# A minibinder on a Pelagibacterium receiver domain

The target is a response regulator receiver domain-containing protein from Pelagibacterium.

Target sequence: MDVSAGMLAGKRVLVVEDEVMIAYDVAASLTEAGALVVGPCTTVEQAYTVAQTEEIDVALLDVDVAGREVFPVAEVLDRRRIAFMFYTGRPQRERLTADFAHAPVCTKPVRLETLVEALAVLARVPA

Starting design: SPKFKYVGFAANLTKKQLKKMVKEIKDRLKKASEGSRELKKLQFLIGVFKINGLIPPIPPDKDLSKKEMKKLLEKALKVLDQ

The predicted pose of the binder on its target:
Amino acid sequence: MDVSAGMLAGKRVLVVEDEVMIAYDVAASLTEAGALVVGPCTTVEQAYTVAQTEEIDVALLDVDVAGREVFPVAEVLDRRRIAFMFYTGRPQRERLTADFAHAPVCTKPVRLETLVEALAVLARVPA
Amino acid sequence: SPKFKYVGFAANLTKKQLKKMVKEIKDRLKKASEGSRELKKLQFLIGVFKINGLIPPIPPDKDLSKKEMKKLLEKALKVLDQ
């Protein structure tokens, strides 16, 4: 039984991740949960444009994306009052605790079901 | 609702990224059991190659076998090598 089914029904979820297999494994799990995946975006430039222009209910952001940090994207999402969380292998970053303490951080690796559950909570909580 | 509403981003993957995906899916396919959740996930990932024009549309109402998926991956690789 897939207990995550429908948890993100109709929610638009931005995914920013430069490792293509990770990005699409995440997208598969989100889609199984009923989400409409925005992206996946594999560069900060692509993600920045998407974060400014698209309908997004919640976002999942890797901190390091193709040699760049995702924080400009996170700043846009904050200004738009779009909830997000970080999913990263390098969680010890000053910016995460200094500027983005309000956003959950999930350290890689974690079960994709755990990510889906966390995103579903964020998508239902007003920013 | 379409699973990849923003198809353009999925269609913008490079040949290098797509070849890497083919290799990794093939490796995982070898280990996956028929009828497993992993096999279903791999079938979903193969949909990226349809979006990128590398394989033909597949009937959406059937679970593909490992053999069928392997054939689709070889088709995708042939197109990528052109």

The 82-residue starting design lays two helices against the target helix that runs through V20, Y24, D25, A28 and E32. Binder helix 1 covers the target's V20 and M21 and forms salt bridges to its E19 and D25, while helix 2 lies along the stretch from Y24 to E32. The binder's N-terminal loop reaches across to the target's V38, Q46 and V50. All structures and outcomes here come from computation, so they are plausible predictions that no experiment has checked.

## Helix 2 and the N-terminal loop

The first step pairs Y6F with K41H. In the loop, Y6 rests on the target's V38; on helix 2, K41 lies over its D25 and A28 and forms a salt bridge to D25. Together the mutations are predicted to strengthen binding, and this becomes the current lead. F6 now sits against the target's Y24 and P40, while H41 keeps the lysine's packing and trades the salt bridge for a hydrogen bond. This step alone cannot divide the credit.

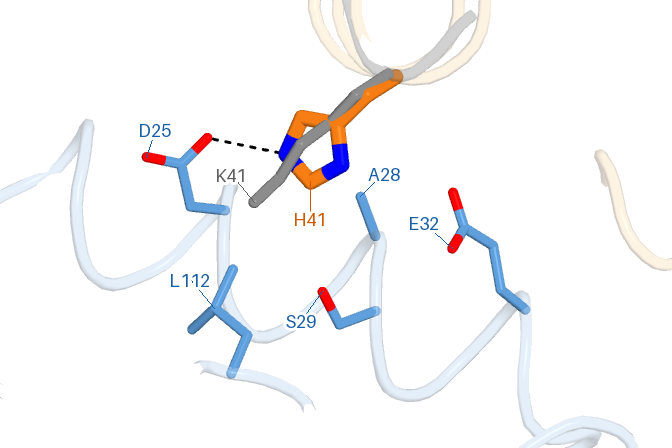
K41H beside target D25, A28, S29 and E32, with the old side chain gray, the new one orange and target residues blue. Only one of the repeated predictions is pictured each time, with dashes for its possible hydrogen bonds; some don't hold up in repeat predictions, and the text doesn't count them.

Next comes F44M, replacing a helix 2 ring that lies on the target's A27, A28 and T31. Binding is predicted to strengthen greatly, and the mutation is kept. M44 covers A28, T31 and E32, and the binder's H41 gains a hydrogen bond to E32. A flexible side chain probably follows this shallow surface better than a rigid ring.

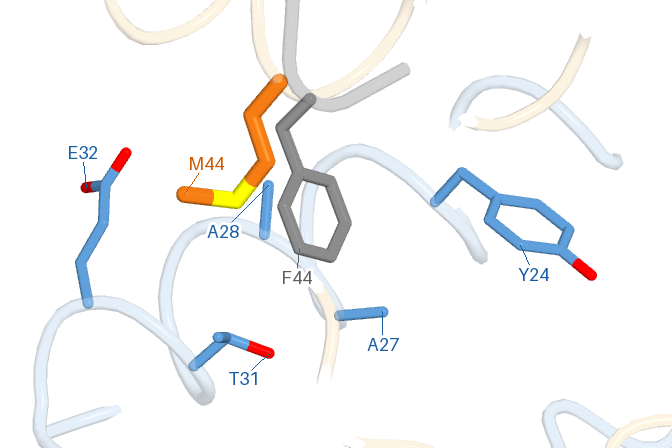
F44M with target Y24, A27, A28, T31 and E32.

F4I and A11S change two loop residues that have no steady hold on the target. The pair is predicted to weaken binding and is dropped. Neither new side chain finds a lasting partner, so the contacts offer no explanation.

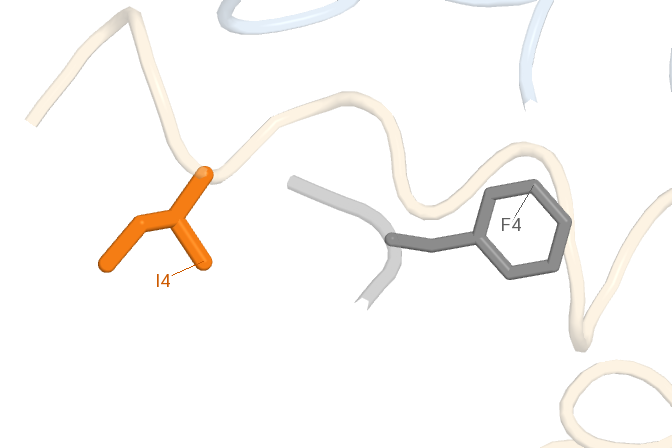
F4I, with the old binder laid onto the new pose and no target residue close enough to draw.

A11S is then combined with A10P, where the alanine only grazes the target's Y24. This is predicted to diminish binding sharply. P10 brushes Y24 and T42, and S11 still has no steady contact. Proline may constrain the loop awkwardly, but its effect cannot be separated from the serine's.

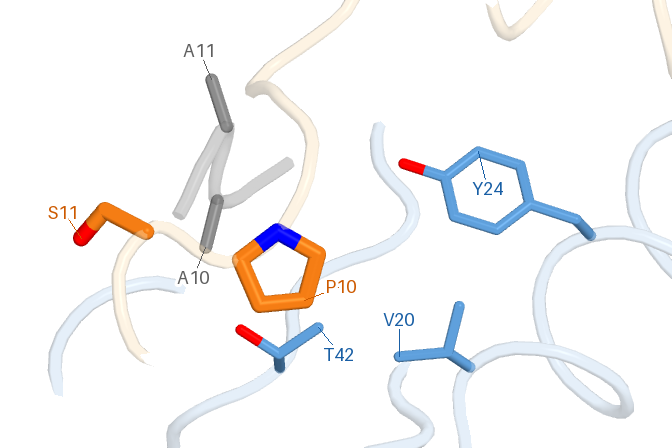
A10P and A11S near target V20, Y24 and T42, with the old binder laid onto the new pose.

## The two helices against the target helix

L45A shortens a helix 2 leucine that presses on the target's Y24 and D25. The change is predicted to weaken binding severely, and the binder can no longer be placed with confidence. A methyl group is presumably too small to cover the tyrosine ring.

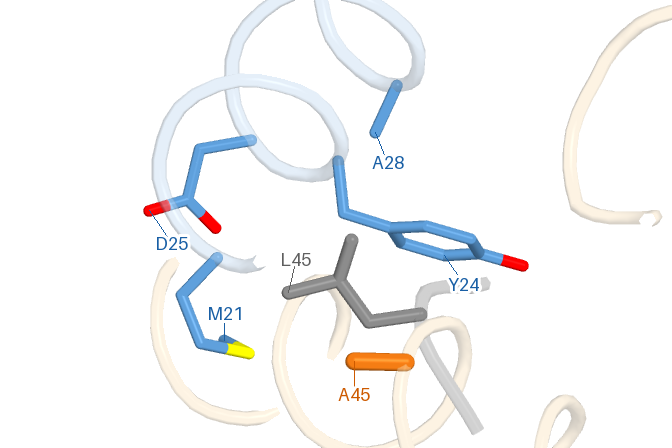
L45A with target M21, Y24, D25 and A28.

R37H alters a helix 2 arginine that forms a salt bridge with the target's D2. Predicted binding is essentially unchanged, so the current lead keeps arginine. H37 touches the target's M1 and E32 and hydrogen-bonds to E32, apparently an even trade.

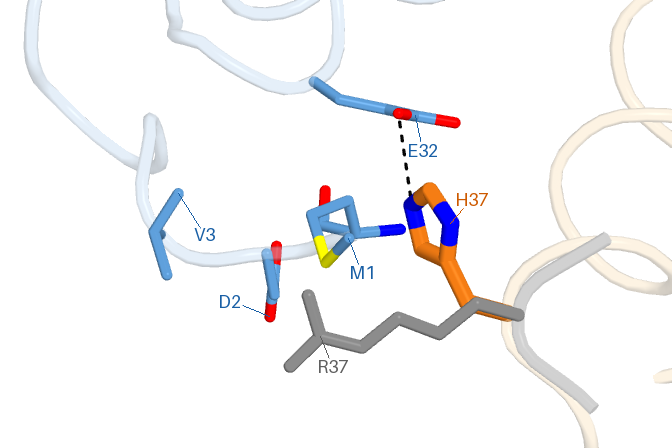
R37H with target M1, D2, V3 and E32.

On helix 1, M21R replaces a methionine nestled among the target's V20, M21 and Y24. It is predicted to diminish binding greatly, and no reliable pose emerges. The likely cost is burying a charge in a hydrophobic patch.

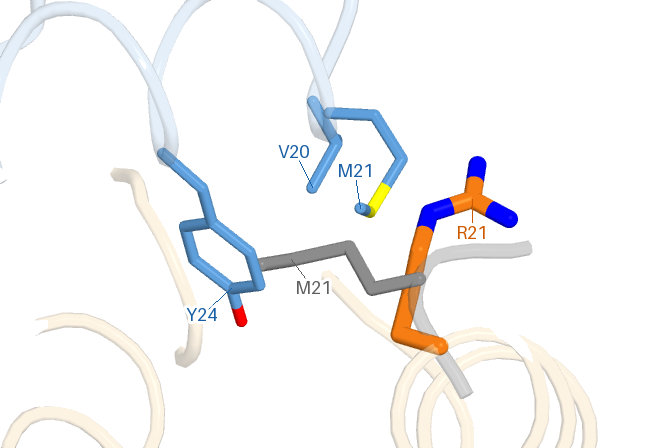
Binder mutation M21R with target V20, M21 and Y24.

M44A trims the methionine lying across the target's A28, T31 and E32. Binding is predicted to weaken. Alanine makes only glancing contact with A28, which suggests that this position needs reach as well as freedom from a bulky ring.

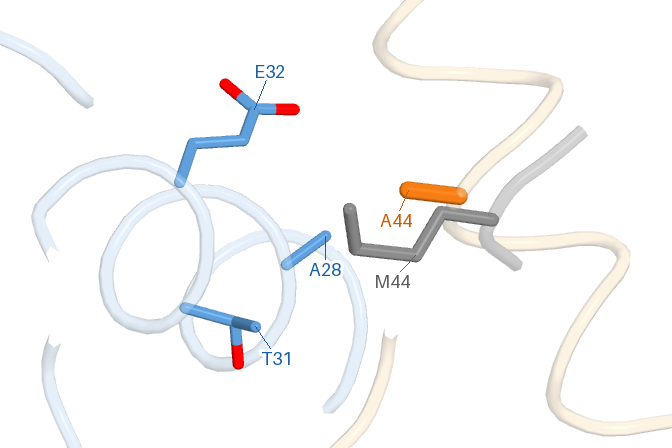
M44A with target A28, T31 and E32.

L45K puts a lysine in place of the leucine on the target's Y24 and D25. This is predicted to weaken binding drastically, leaving the pose uncertain. Although D25 offers an opposite charge nearby, the results with alanine and lysine both point to a need for hydrophobic bulk.

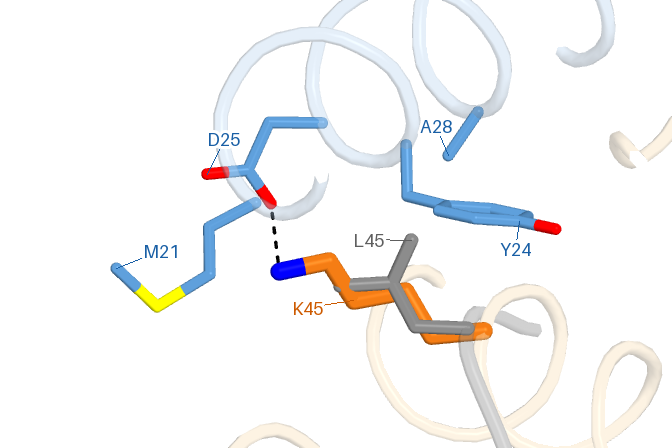
L45K with target M21, Y24, D25 and A28.

## The loop and helix 1

K3N changes a lysine near the binder's N-terminus that has no steady target contact. The mutation is predicted to boost binding and joins the current lead. N3 itself just skims the target's T31, but the neighbouring F4 now settles on the target's Y24. The benefit may be indirect, through the way the loop lies.

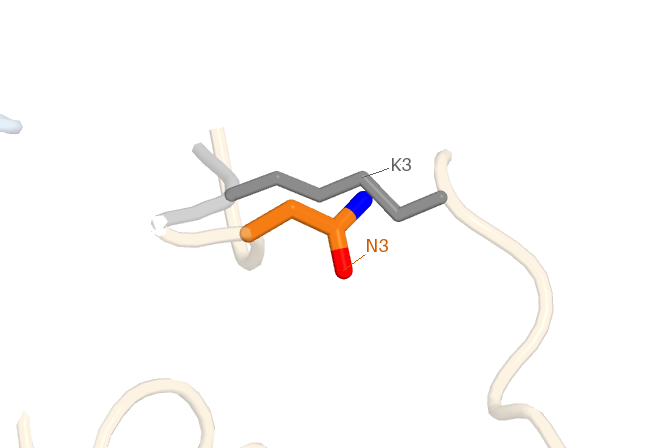
K3N, with no target residue close enough to draw.

The next step combines L13M, at a loop leucine touching the target's Y24, with M21R, at the methionine on its V20, M21 and Y24. The pair is predicted to diminish binding heavily, with no dependable pose. M21R did that by itself, so we learn little about methionine at position 13.

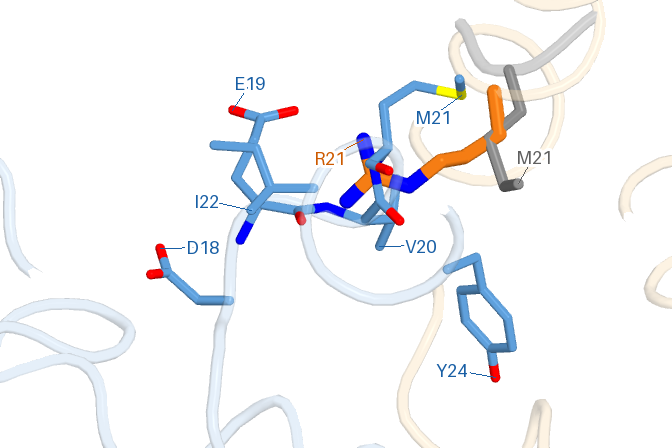
M21R among target V20, M21, Y24 and their neighbours, with the variant laid onto the earlier design's pose.

F6Y restores the starting tyrosine where phenylalanine now contacts the target's Y24, V37 and P40. The reversal is predicted to weaken binding. Y6 keeps only V37, the binder's K5 loses its backbone hydrogen bond to V37 and its contact with T31, and V7 leaves the target's L36. The binder's E24 also ends up near the like-charged target E19. The hydroxyl seems to unseat the loop from the target's strand, and this single change supports phenylalanine in its own right.

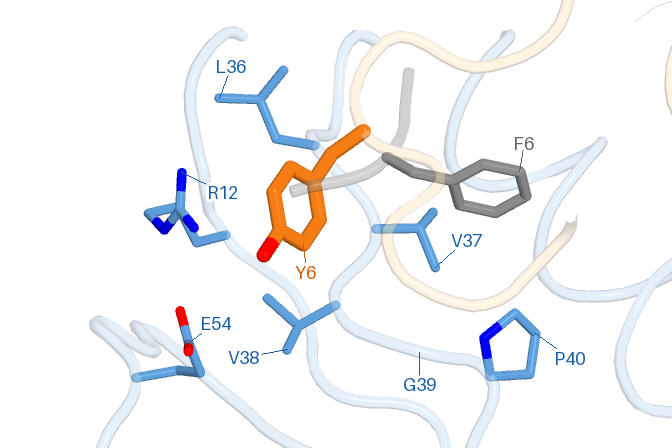
F6Y with target L36, V37, V38, G39 and P40.

L13V shortens the loop leucine on the target's Y24. Binding is predicted to stay about level, and leucine is retained. Valine still reaches Y24, while the binder's H41 picks up the target's S29. A smaller aliphatic group appears sufficient here.

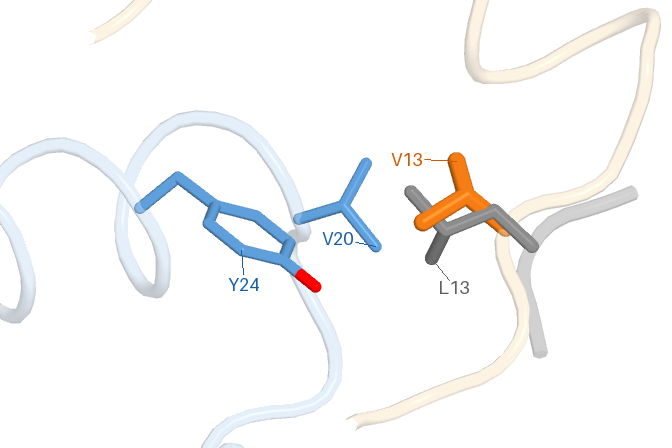
L13V with target V20 and Y24.

I25V removes a methyl group from the helix 1 isoleucine that touches the target's M21. This is predicted to diminish binding. V25 still meets that methionine, but in the loop F4 loses the target's Y24 and K5 loses its T31. Perhaps slightly looser packing shifts the whole binder.

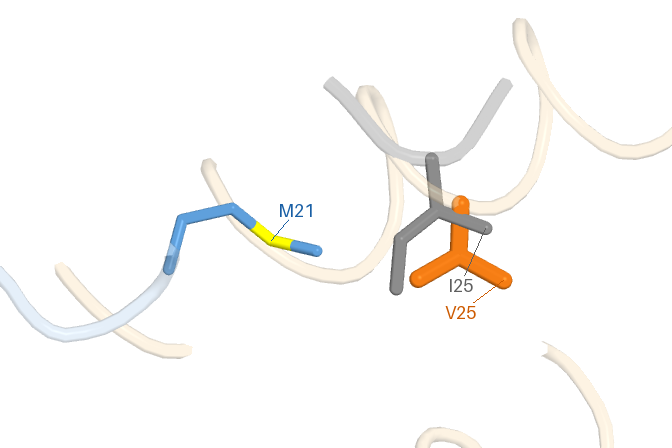
I25V with target M21.

L13Y offers the target's Y24 an aromatic neighbour in place of leucine. Binding is predicted to weaken substantially. Y13 makes new contacts, hydrogen-bonding to the backbone of the target's E17 and touching D18, V20 and T42 as well as Y24. However, the binder's F4 comes away from the target's Y24, A27 and A28, so accommodating the larger ring probably displaces the loop.

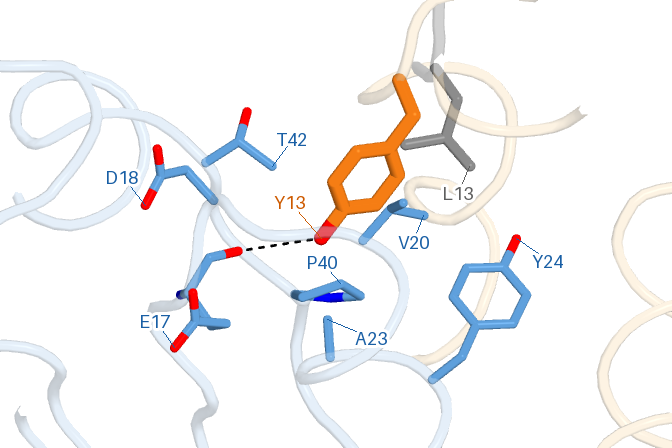
L13Y with target E17, D18, V20, Y24 and T42.

## Around the target's D25 and A28

M44F returns the original ring to the position covering the target's A28, T31 and E32. It is predicted to diminish binding markedly. F44 shifts toward A27 and off E32, and the binder's F4 loses Y24, A27 and A28. The two phenylalanines seem to compete for the same patch.

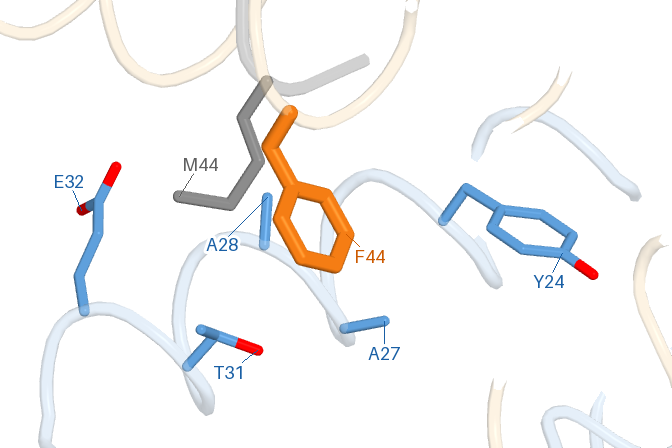
M44F with target Y24, A27, A28, T31 and E32.

H41K and M44I come together. The histidine hydrogen-bonds to the target's D25 and E32, and the methionine spans A28, T31 and E32. The combination is predicted to weaken binding greatly. K41 regains the D25 salt bridge and hydrogen-bonds to S29, but neither new residue reaches E32, which pairs with the binder's R37 instead. Binder F6, I25 and L45 each lose some packing. The helix may be seated differently, though neither mutation can be blamed alone.

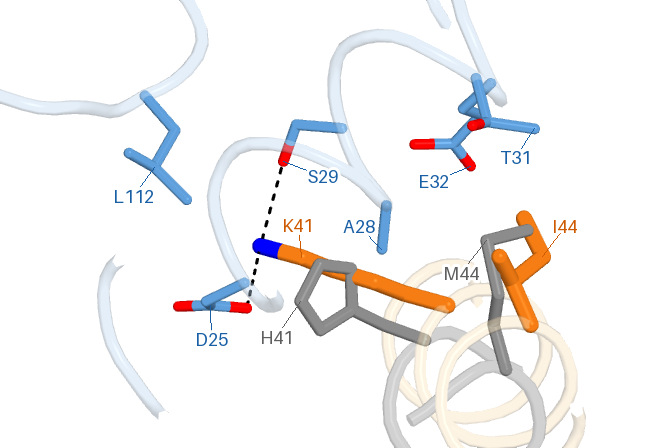
H41K and M44I with target D25, A28, S29, T31 and E32.

R28S replaces the helix 1 arginine that forms a salt bridge to the target's D25. Binding is predicted to weaken sharply, and the binder finds no convincing placement. Serine has neither the length nor the charge for that pairing, which probably anchors the helix.

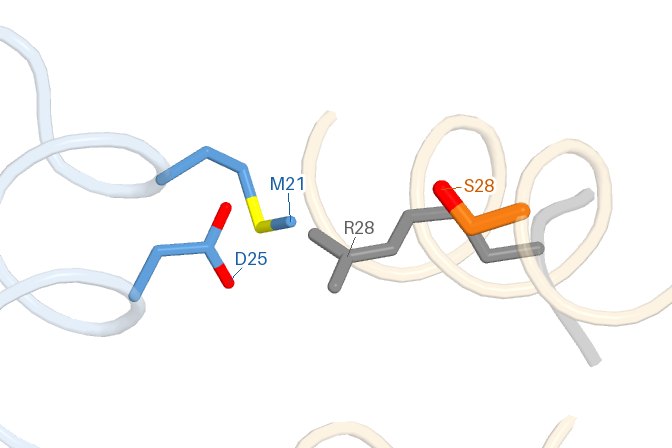
R28S with target M21 and D25.

F4I is now tried alone, with the loop phenylalanine resting on the target's Y24, A27 and A28. It is predicted to boost binding and is carried forward. I4 fits against A27, A28 and V37, K5 gains a backbone hydrogen bond to the target's T31, and F9 reaches its C41. The compact side chain may let the loop lie closer. The earlier trial of F4I included A11S and lacked K3N, and either difference could explain the opposite result.

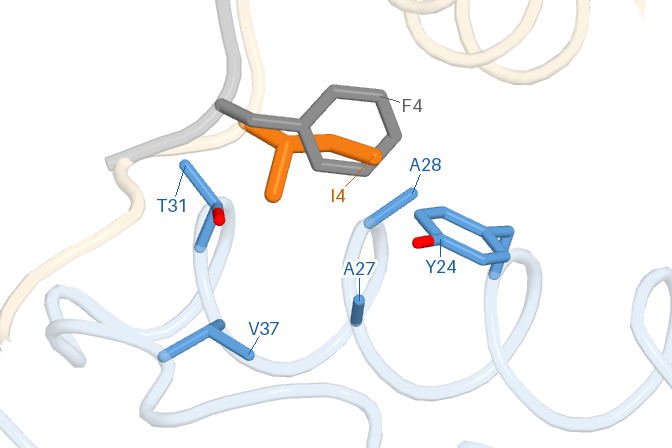
F4I with target Y24, A27, A28, T31 and V37.

## What the target wants

The best design overall carries K3N, F4I, Y6F, K41H and F44M. It is predicted to bind far more strongly than the start, with a confidently modelled interface.

Final design: SPNIKFVGFAANLTKKQLKKMVKEIKDRLKKASEGSRELKHLQMLIGVFKINGLIPPIPPDKDLSKKEMKKLLEKALKVLDQ

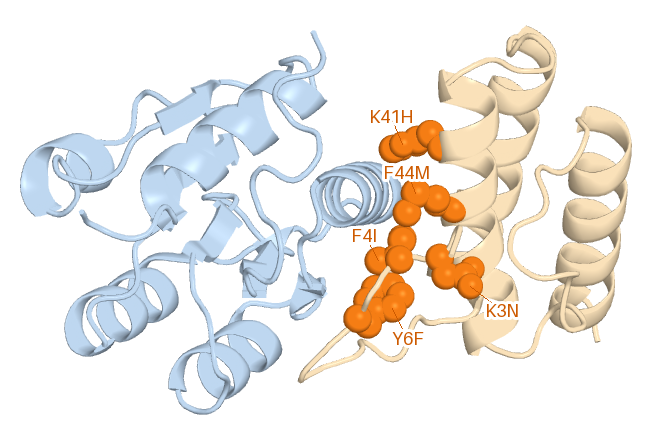
The final complex, with the target pale blue, the binder pale orange and side chains that differ from the start as orange spheres.

The predictions favor hydrophobic cover for the target's V20, M21 and Y24, supplied by binder M21, I25 and L45. Charge at positions 21 or 45 is best avoided, as is shortening 25 or 45. Beside this patch, the target's D25 pairs with R28, which serine cannot replace, and with H41, whose own contribution remains untested. The shallow surface around the target's A28 and T31 suits a long, flexible methionine at position 44 better than phenylalanine or alanine.

In the loop, the predictions favor asparagine at 3, isoleucine at 4 alongside it, and phenylalanine over tyrosine at 6. With these in place, the backbone of K5, V7 and F9 hydrogen-bonds along the target's V37 and G39. Position 13 accepts leucine or valine, whereas tyrosine is disfavored, and position 37 tolerates arginine or histidine. New local contacts are worth little in these models if they pull the loop off the target.